# Side-chain swaps in a minibinder against a bacterial four helix bundle protein

The target is a four helix bundle protein from bacteria.

Target sequence: MKYTELEVWLETRKLTNLVYNKTKVFPKEEVYGLTNQIRRCAVSIPSNIAEGIGRQSSKETLHFLHISRGSLYELETQFYLSLDQNYMSANDFEIIINQIETCKK

Starting binder: SAEEMRRFAVKAAGQLVLLAIAVAGATNDGQRAAHIRKIDGVIGNVESALKNRASELTPATRAKLETILAMLKELRAEVAQ

The two are predicted to dock like this:
Amino acid sequence: MKYTELEVWLETRKLTNLVYNKTKVFPKEEVYGLTNQIRRCAVSIPSNIAEGIGRQSSKETLHFLHISRGSLYELETQFYLSLDQNYMSANDFEIIINQIETCKK
Amino acid sequence: SAEEMRRFAVKAAGQLVLLAIAVAGATNDGQRAAHIRKIDGVIGNVESALKNRASELTPATRAKLETILAMLKELRAEVAQ
Repeated sequence: MKYTELEVWLETRKLTNLVYNKTKVFPKEEVYGLTNQIRRCAVSIPSNIAEGIGRQSSKETLHFLHISRGSLYELETQFYLSLDQNYMSANDFEIIINQIETCKK
Repeated sequence: SAEEMRRFAVKAAGQLVLLAIAVAGATNDGQRAAHIRKIDGVIGNVESALKNRASELTPATRAKLETILAMLKELRAEVAQ
């Protein structure tokens, strides 16, 4: 299977781009803290979809897909925490949450 | 046509990925049952294509659908536990 043809992979790629763009306004002191964690989590989502699709066994494929799902919920939580710290506007938060929801559909 | 079946296989693979993401978060028996019904729906569609549209399948598309079917069945078994 070619994972680059999967709509869900493309939507998680779009999510990762949004995450990088929307975290540019985060405080500099978070560059090696929350910002780094959020960005690594976002990259993990399409990366584990790609890894799972490349596996030969159903169990290995599902394992990586479950990791990707875990990262998606972790990312969602991290953005709620970012909102609580006033690191991002409510509008930017909604854009991110809507794209996260798109990746779940 | 062969192109229709190739696109069907891509769609089925996407449905597998989305279901795998969704079912890992199931928190109650009602959600698990709903996920099993969705998985069974996709299994039925893939099985129908393999049975009823066999003449339209290239070897590559057939192999992809058979792999997707195996993964859907494994996912179903995981959810049913």

All structures and binding outcomes here are predictions, with no measurements behind them.

## K64S/A70M/M71E

With K64S/A70M/M71E, predicted affinity is lower than for the starting design. In the binder's third helix, Lys64 originally rests on target Met1, Ala70 grazes target Ser58, and Met71 lies against target Ser58 and Thr61. The variant cannot be placed reliably on the target, so the harmful swap is unclear.

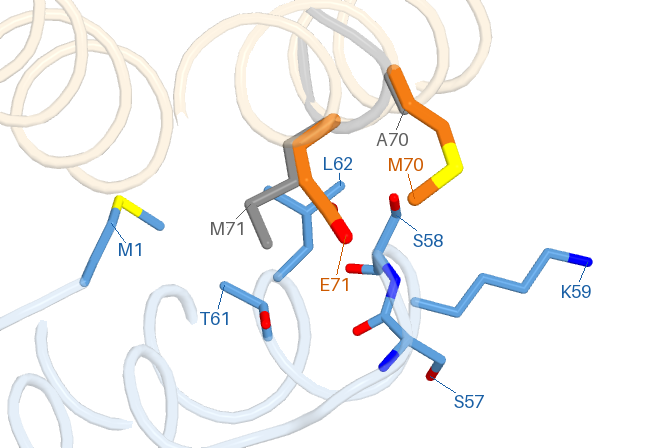
M71E and A70M overlaid on the earlier pose near target Ser58 and Thr61, with old side chains gray, new ones orange and target residues blue. In every panel, a dashed line is a polar contact in that particular model; the text follows the consensus of the predictions, so the two can differ.

## V17A/A24M/L75K

V17A/A24M/L75K is expected to hurt. Binder Val17, in the first helix, sits among target Val8, Ile49 and Leu65, while Ala24 meets target Arg69 and Leu75 skims target Leu62 and His66. No dependable pose emerges. Alanine may underfill the hydrophobic patch around Val17, though that swap is not tested alone.

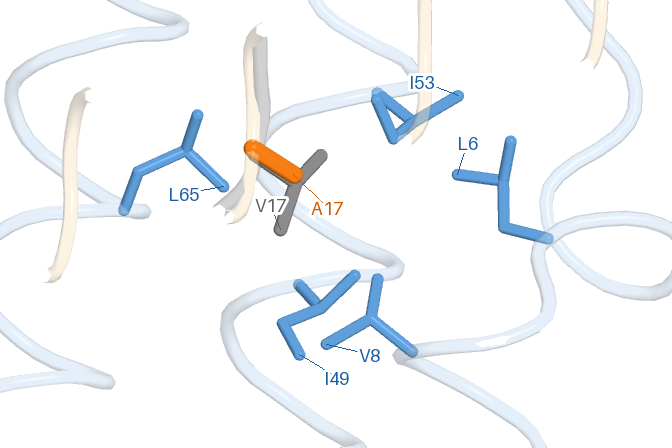
V17A overlaid on the earlier pose, with target Val8, Ile49 and Leu65.

## V10E/A20I/I68F

V10E/A20I/I68F leaves predicted affinity about the same, and the start remains the running best. The binder shifts: Ile20 meets target Ser58, Thr61 and Leu62, where Ala20 met target Leu65. Glu10 loses valine's contact with target Glu5, and Phe68 finds no steady partner. New packing on target Leu6 and Leu62 may offset the loss of binder Arg6's salt bridge and some of Val17's contacts.

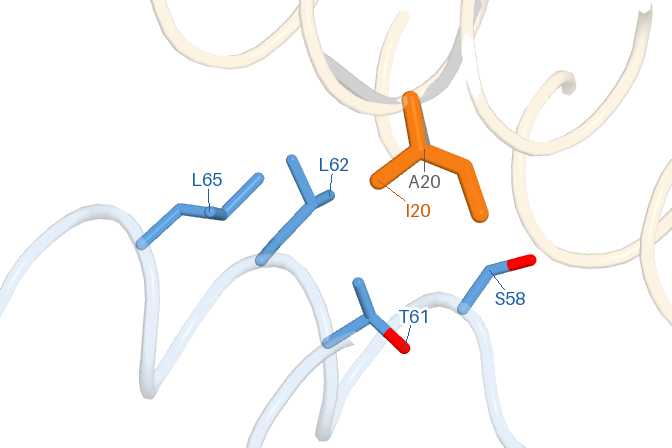
A20I near target Ser58, Thr61 and Leu62, with the old binder overlaid on the new pose.

## V10R

On its own, V10R lowers predicted affinity. Binder Val10 lies against target Glu5, so arginine might seem a natural salt-bridge partner, yet the variant has no trustworthy pose. Binder Arg6 already pairs with that glutamate, and another long, positive side chain may crowd it.

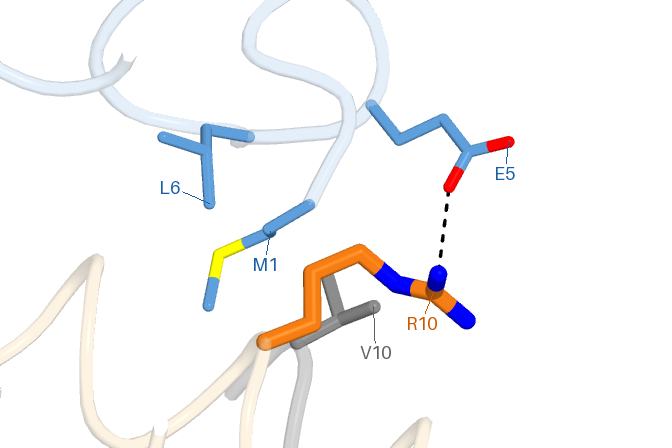
V10R beside target Met1, Glu5 and Leu6.

## A20T/A24K/L75M

Predicted affinity drops with A20T/A24K/L75M. The binder's small Ala20 and Ala24 originally touch target Leu65 and Arg69, respectively, and Leu75 lies at the interface's edge. Lysine beside that arginine could be repelled, but the variant's placement is too uncertain to tell.

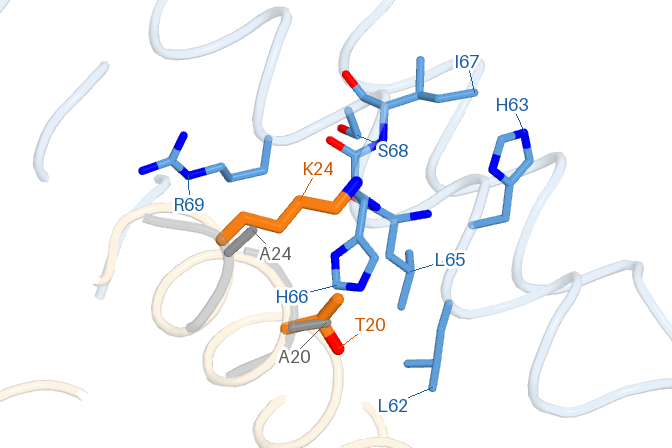
A24K and A20T overlaid on the earlier pose, near target Leu65 and Arg69.

## V17M/L18I/A20E

V17M/L18I/A20E is expected to hurt binding. All three swaps alter the first helix's nonpolar face, where Val17 and Leu18 share target Val8 and Ala20 meets target Leu65. The new contacts are unresolved, though burying glutamate against leucine is a plausible cost.

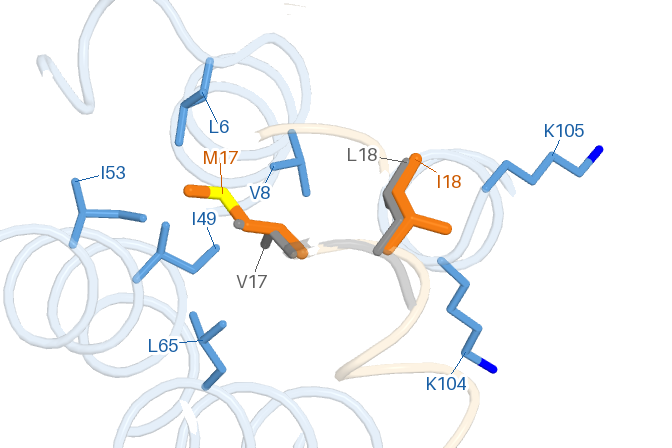
V17M and L18I overlaid on the earlier pose, near target Val8, Ile49 and Lys105.

## G14W/V17Y/A20L

For G14W/V17Y/A20L, predicted affinity is lower. Binder Gly14 lies just within reach of target Leu6 and Val8, on the same helical face as Val17 and Ala20. Enlarging all three may hold the helix away from the target, which would fit the lack of a convincing pose.

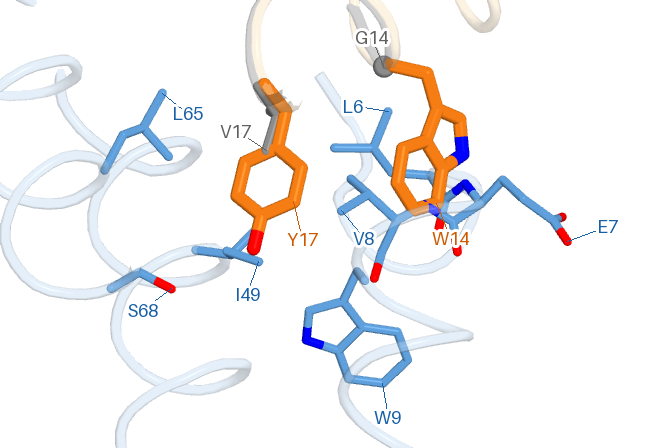
V17Y and G14W overlaid on the earlier pose, near target Leu6, Val8 and Leu65.

## L18D/A24Y/G25Q

L18D/A24Y/G25Q lowers predicted affinity and leaves the binding mode uncertain. Aspartate removes the nonpolar surface that binder Leu18 offers target Val8 and Lys105. In the binder's loop, tyrosine adds bulk where Ala24 met target Arg69, and glutamine replaces a flexible glycine. Any of these could contribute.

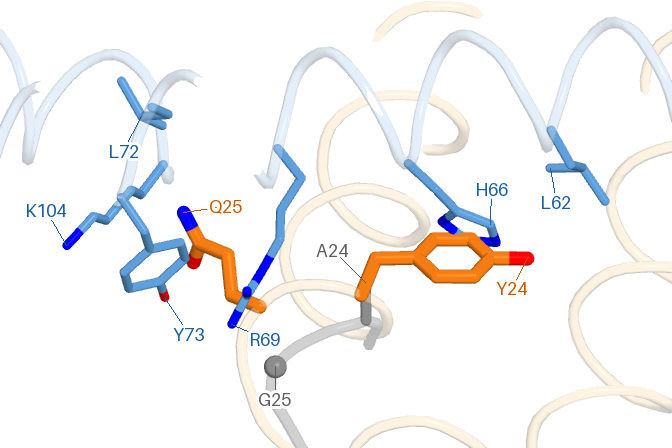
A24Y and G25Q overlaid on the earlier pose, near target Arg69 and Tyr73.

## G25E

The single swap G25E is expected to hurt. Binder Gly25 has no lasting target contact and the variant has no reliable pose, so contacts do not explain the result. The loop may need a backbone shape that glycine adopts more easily.

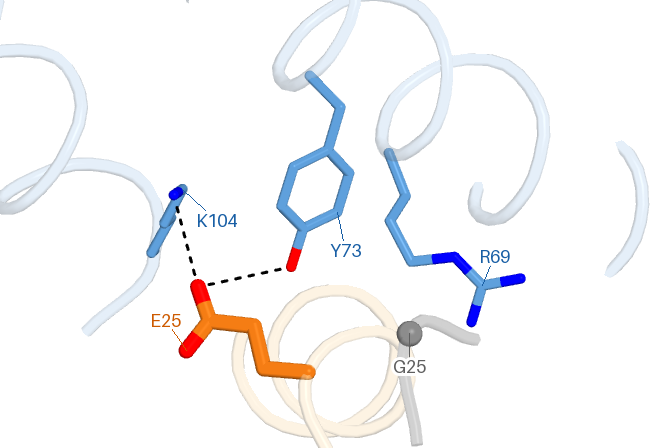
G25E with target Arg69, Tyr73 and Lys104.

## I21E/K64M/A70K

Predicted affinity falls with I21E/K64M/A70K. Binder Ile21 lightly brushes target Val8, Arg69, Leu72 and Cys103, a largely nonpolar setting that may suit glutamate poorly. The other swaps alter charge near target Met1 and Ser58. No pose is firm enough to separate these effects.

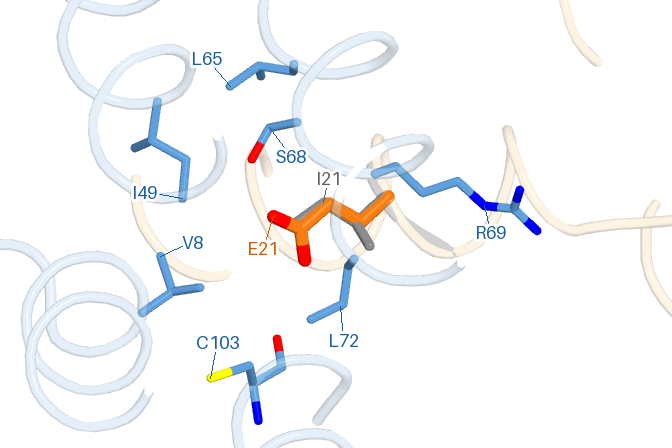
I21E overlaid on the earlier pose, among target Val8, Arg69, Leu72 and Cys103.

## L18F/A20W/E78L

L18F/A20W/E78L gives lower predicted affinity, so the start is still the running best. Leucine cannot keep binder Glu78's hydrogen bond to target His66, and tryptophan may be too large where Ala20 meets target Leu65. Without a credible pose, both explanations are tentative.

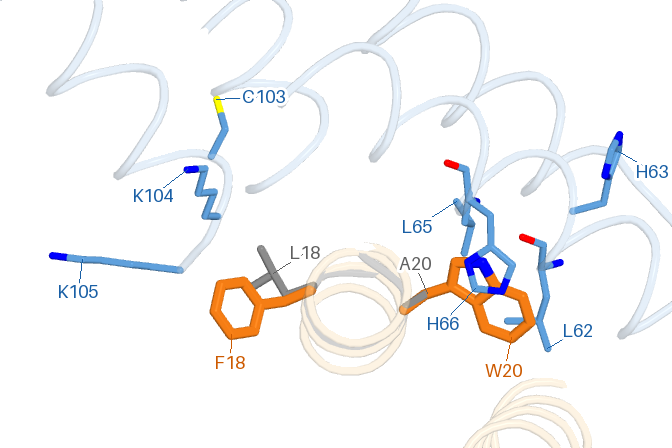
A20W and L18F overlaid on the earlier pose, near target Leu65, His66 and Lys105.

## M71A

With M71A, predicted affinity is much higher, and this variant becomes the running best. Binder Met71 lay against target Ser58 and Thr61, whereas Ala71 meets Ser58 and Leu62. The first helix gains too: Val10 reaches target Met1, Leu16 reaches target Leu65, and Val17 reaches target Ile53. Trimming one side chain probably lets both helices seat more snugly.

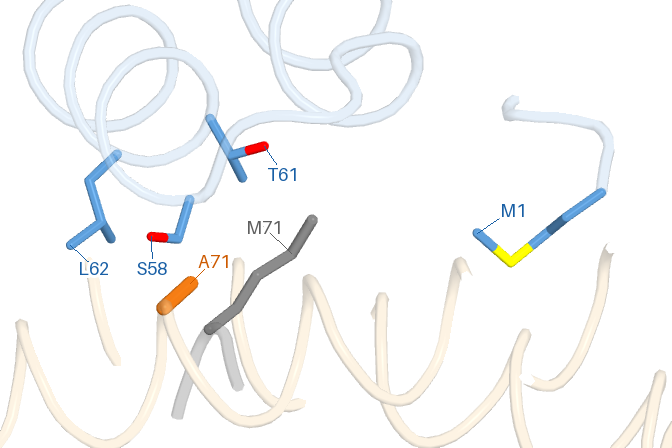
M71A beside target Ser58, Thr61 and Leu62.

## L18Y

Adding L18Y makes little difference to predicted affinity, and it is not kept. Binder Tyr18 retains contact with target Val8 and Lys105 and spreads over Cys103 and Lys104. A broader footprint does not automatically improve a design.

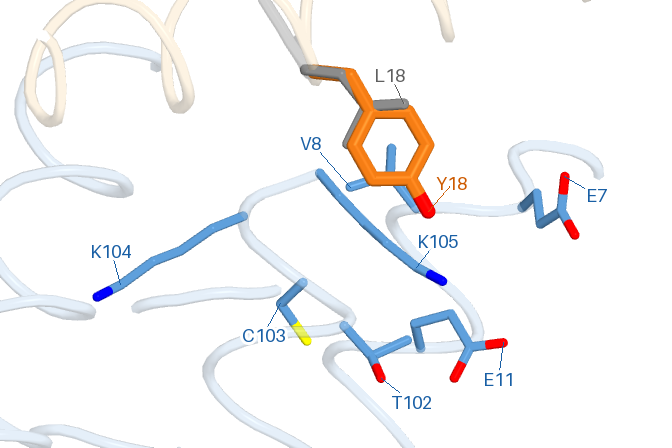
L18Y with target Val8, Cys103, Lys104 and Lys105.

## A13L/E74T/L75T

A13L/E74T/L75T is expected to hurt badly. In the running best, binder Ala13 touches target Met1, Glu74 hydrogen-bonds to target Ser58, and Leu75 leans on target Leu62. The variant has no well-defined pose. Leucine could crowd the methionine, while the shorter threonines may fail to reach their partners.

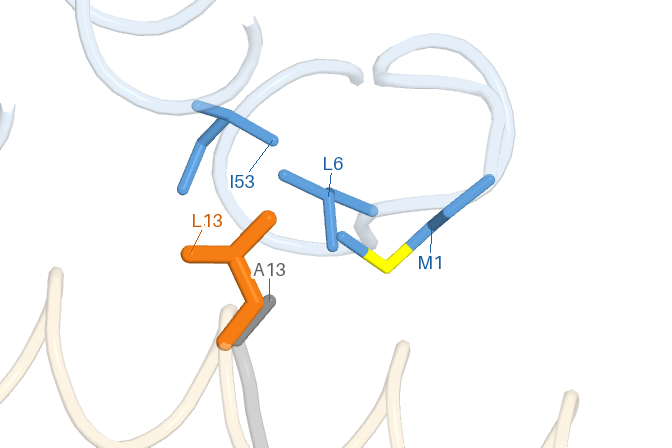
A13L overlaid on the earlier pose, near target Met1, Leu6 and Ile53.

## I21L/A22Q/A24G

Predicted affinity is higher with I21L/A22Q/A24G, and these swaps join M71A in the running best. Binder Leu21 lies against target Ser68 and Arg69, where isoleucine met Arg69 and Lys104. Gln22, unlike the alanine it replaces, reaches target Lys104 and hydrogen-bonds to its backbone.

Binder Gly24 gives up contact with target Arg69, but neighboring Val23 takes it over and forms a backbone hydrogen bond to target Tyr73. Elsewhere, binder Glu74 loses its packing against target Ser58. Glycine's flexibility may help the loop settle, although the credit belongs to the group.

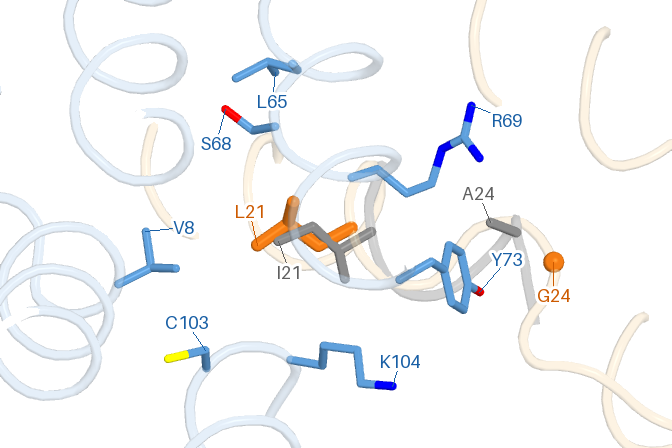
I21L and A24G with target Ser68, Arg69, Tyr73 and Lys104.

## V10F/L18F/A20L

V10F/L18F/A20L has lower predicted affinity than the running best. Each larger side chain touches more of the target: Phe10 adds target Leu6, Phe18 adds target Glu7 and Cys103, and Leu20 adds target His66 and Arg69. However, binder Arg6 loses its salt bridge to target Glu5, and Lys64 its hydrogen bond to the backbone of target Arg55. The bulk may push these polar partners apart.

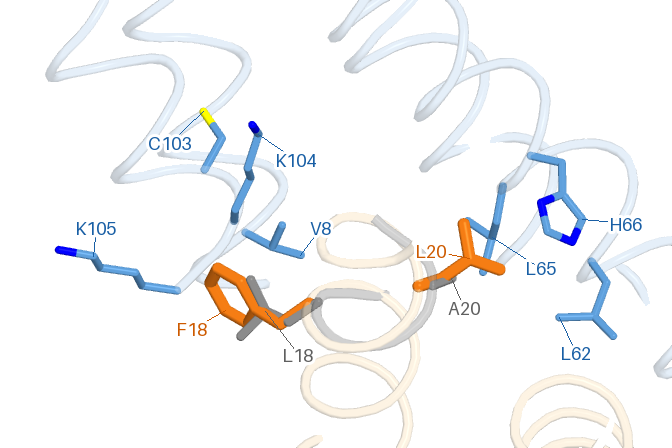
L18F and A20L near target Val8, Leu65, His66 and Lys104.

## A9S/V17L/E74K

A9S/V17L/E74K sharply lowers predicted affinity, and no reliable pose remains. Binder Ala9 only grazes target Met1, but Val17 nestles among target Val8, Ile49, Ile53 and Leu65, where leucine may fit poorly. Binder Glu74 hydrogen-bonds to target Ser58 and forms a salt bridge with target Lys59, so reversing its charge could turn attraction into repulsion.

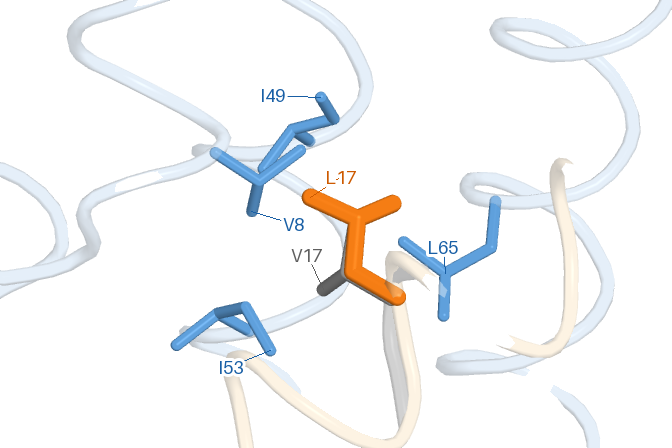
V17L overlaid on the earlier pose, among target Val8, Ile49, Ile53 and Leu65.

## A20V/G24N/E78T

A20V/G24N/E78T is expected to be roughly neutral and is not carried forward. Binder Val20 keeps target Leu65 and adds His66, while Thr78 loses glutamate's hydrogen bond to that histidine. Asn24 only brushes target Arg69 and Tyr73. The gain and loss may cancel, or each may be small.

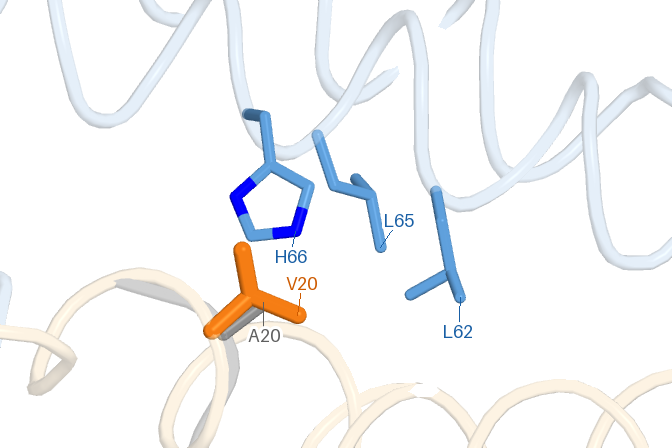
A20V beside target Leu62, Leu65 and His66.

## A71P

Predicted affinity is lower with A71P. Binder Pro71 keeps alanine's contacts with target Ser58 and Leu62 and adds Thr61. Yet binder Lys64 and Thr67 lose their hydrogen bonds to the target backbone at Arg55 and Gln56. Proline lacks the amide hydrogen that a helix relies on, and may distort this stretch.

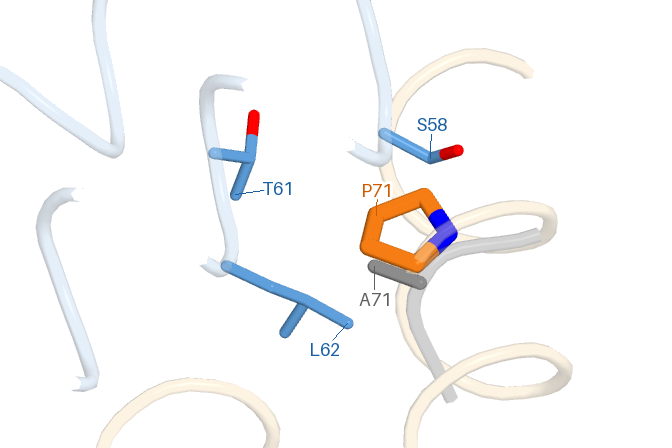
A71P with target Ser58, Thr61 and Leu62.

## I21L/A22Q/A24G/M71A

The best design overall carries I21L/A22Q/A24G/M71A. Its predicted affinity is much higher than the start's, and its interface is modelled with confidence.

Final binder: SAEEMRRFAVKAAGQLVLLALQVGGATNDGQRAAHIRKIDGVIGNVESALKNRASELTPATRAKLETILAALKELRAEVAQ

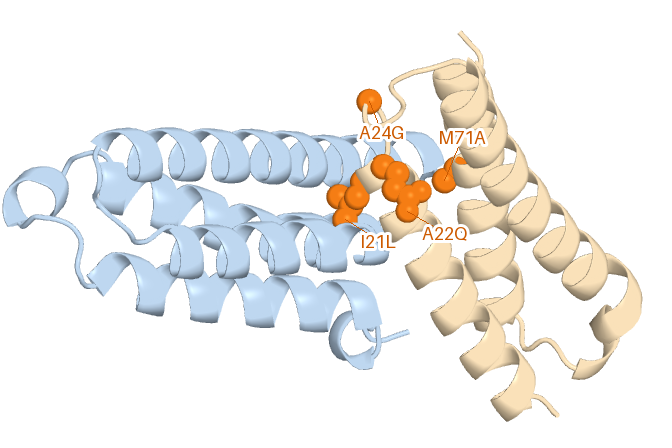
The whole final complex, with the target pale blue, the binder pale orange and side chains that differ from the start as orange spheres.

## What this target wants from a binder

The predictions favor a first helix with compact nonpolar side chains. Binder Val17 occupies the patch formed by target Val8, Ile49, Ile53 and Leu65, supported by Val10, Ala13, Leu16, Leu18 and Ala20 on the binder. Tyrosine at 18 and valine at 20 appear tolerated but bring no clear gain. At the helix's end, Leu21, Gln22 and Gly24 are favored as a set, with Gly25 retained and the loop backbone hydrogen-bonding to target Tyr73.

On the third helix, the clearest preference is for alanine at 71, facing target Ser58 and Leu62. Polar contacts surround the nonpolar center: binder Arg6 with target Glu5, Lys64 and Thr67 with the target backbone, and Glu74 with target Ser58 and Lys59. Glu78's bond to target His66 seems more dispensable.

The predictions argue against arginine at binder position 10, glutamate at 25, and methionine or proline at 71. Less directly, since these swaps come in groups, they discourage resizing Val17, putting charge at 18, 20 or 21, reversing the charge at 74, and adding several bulky side chains at once.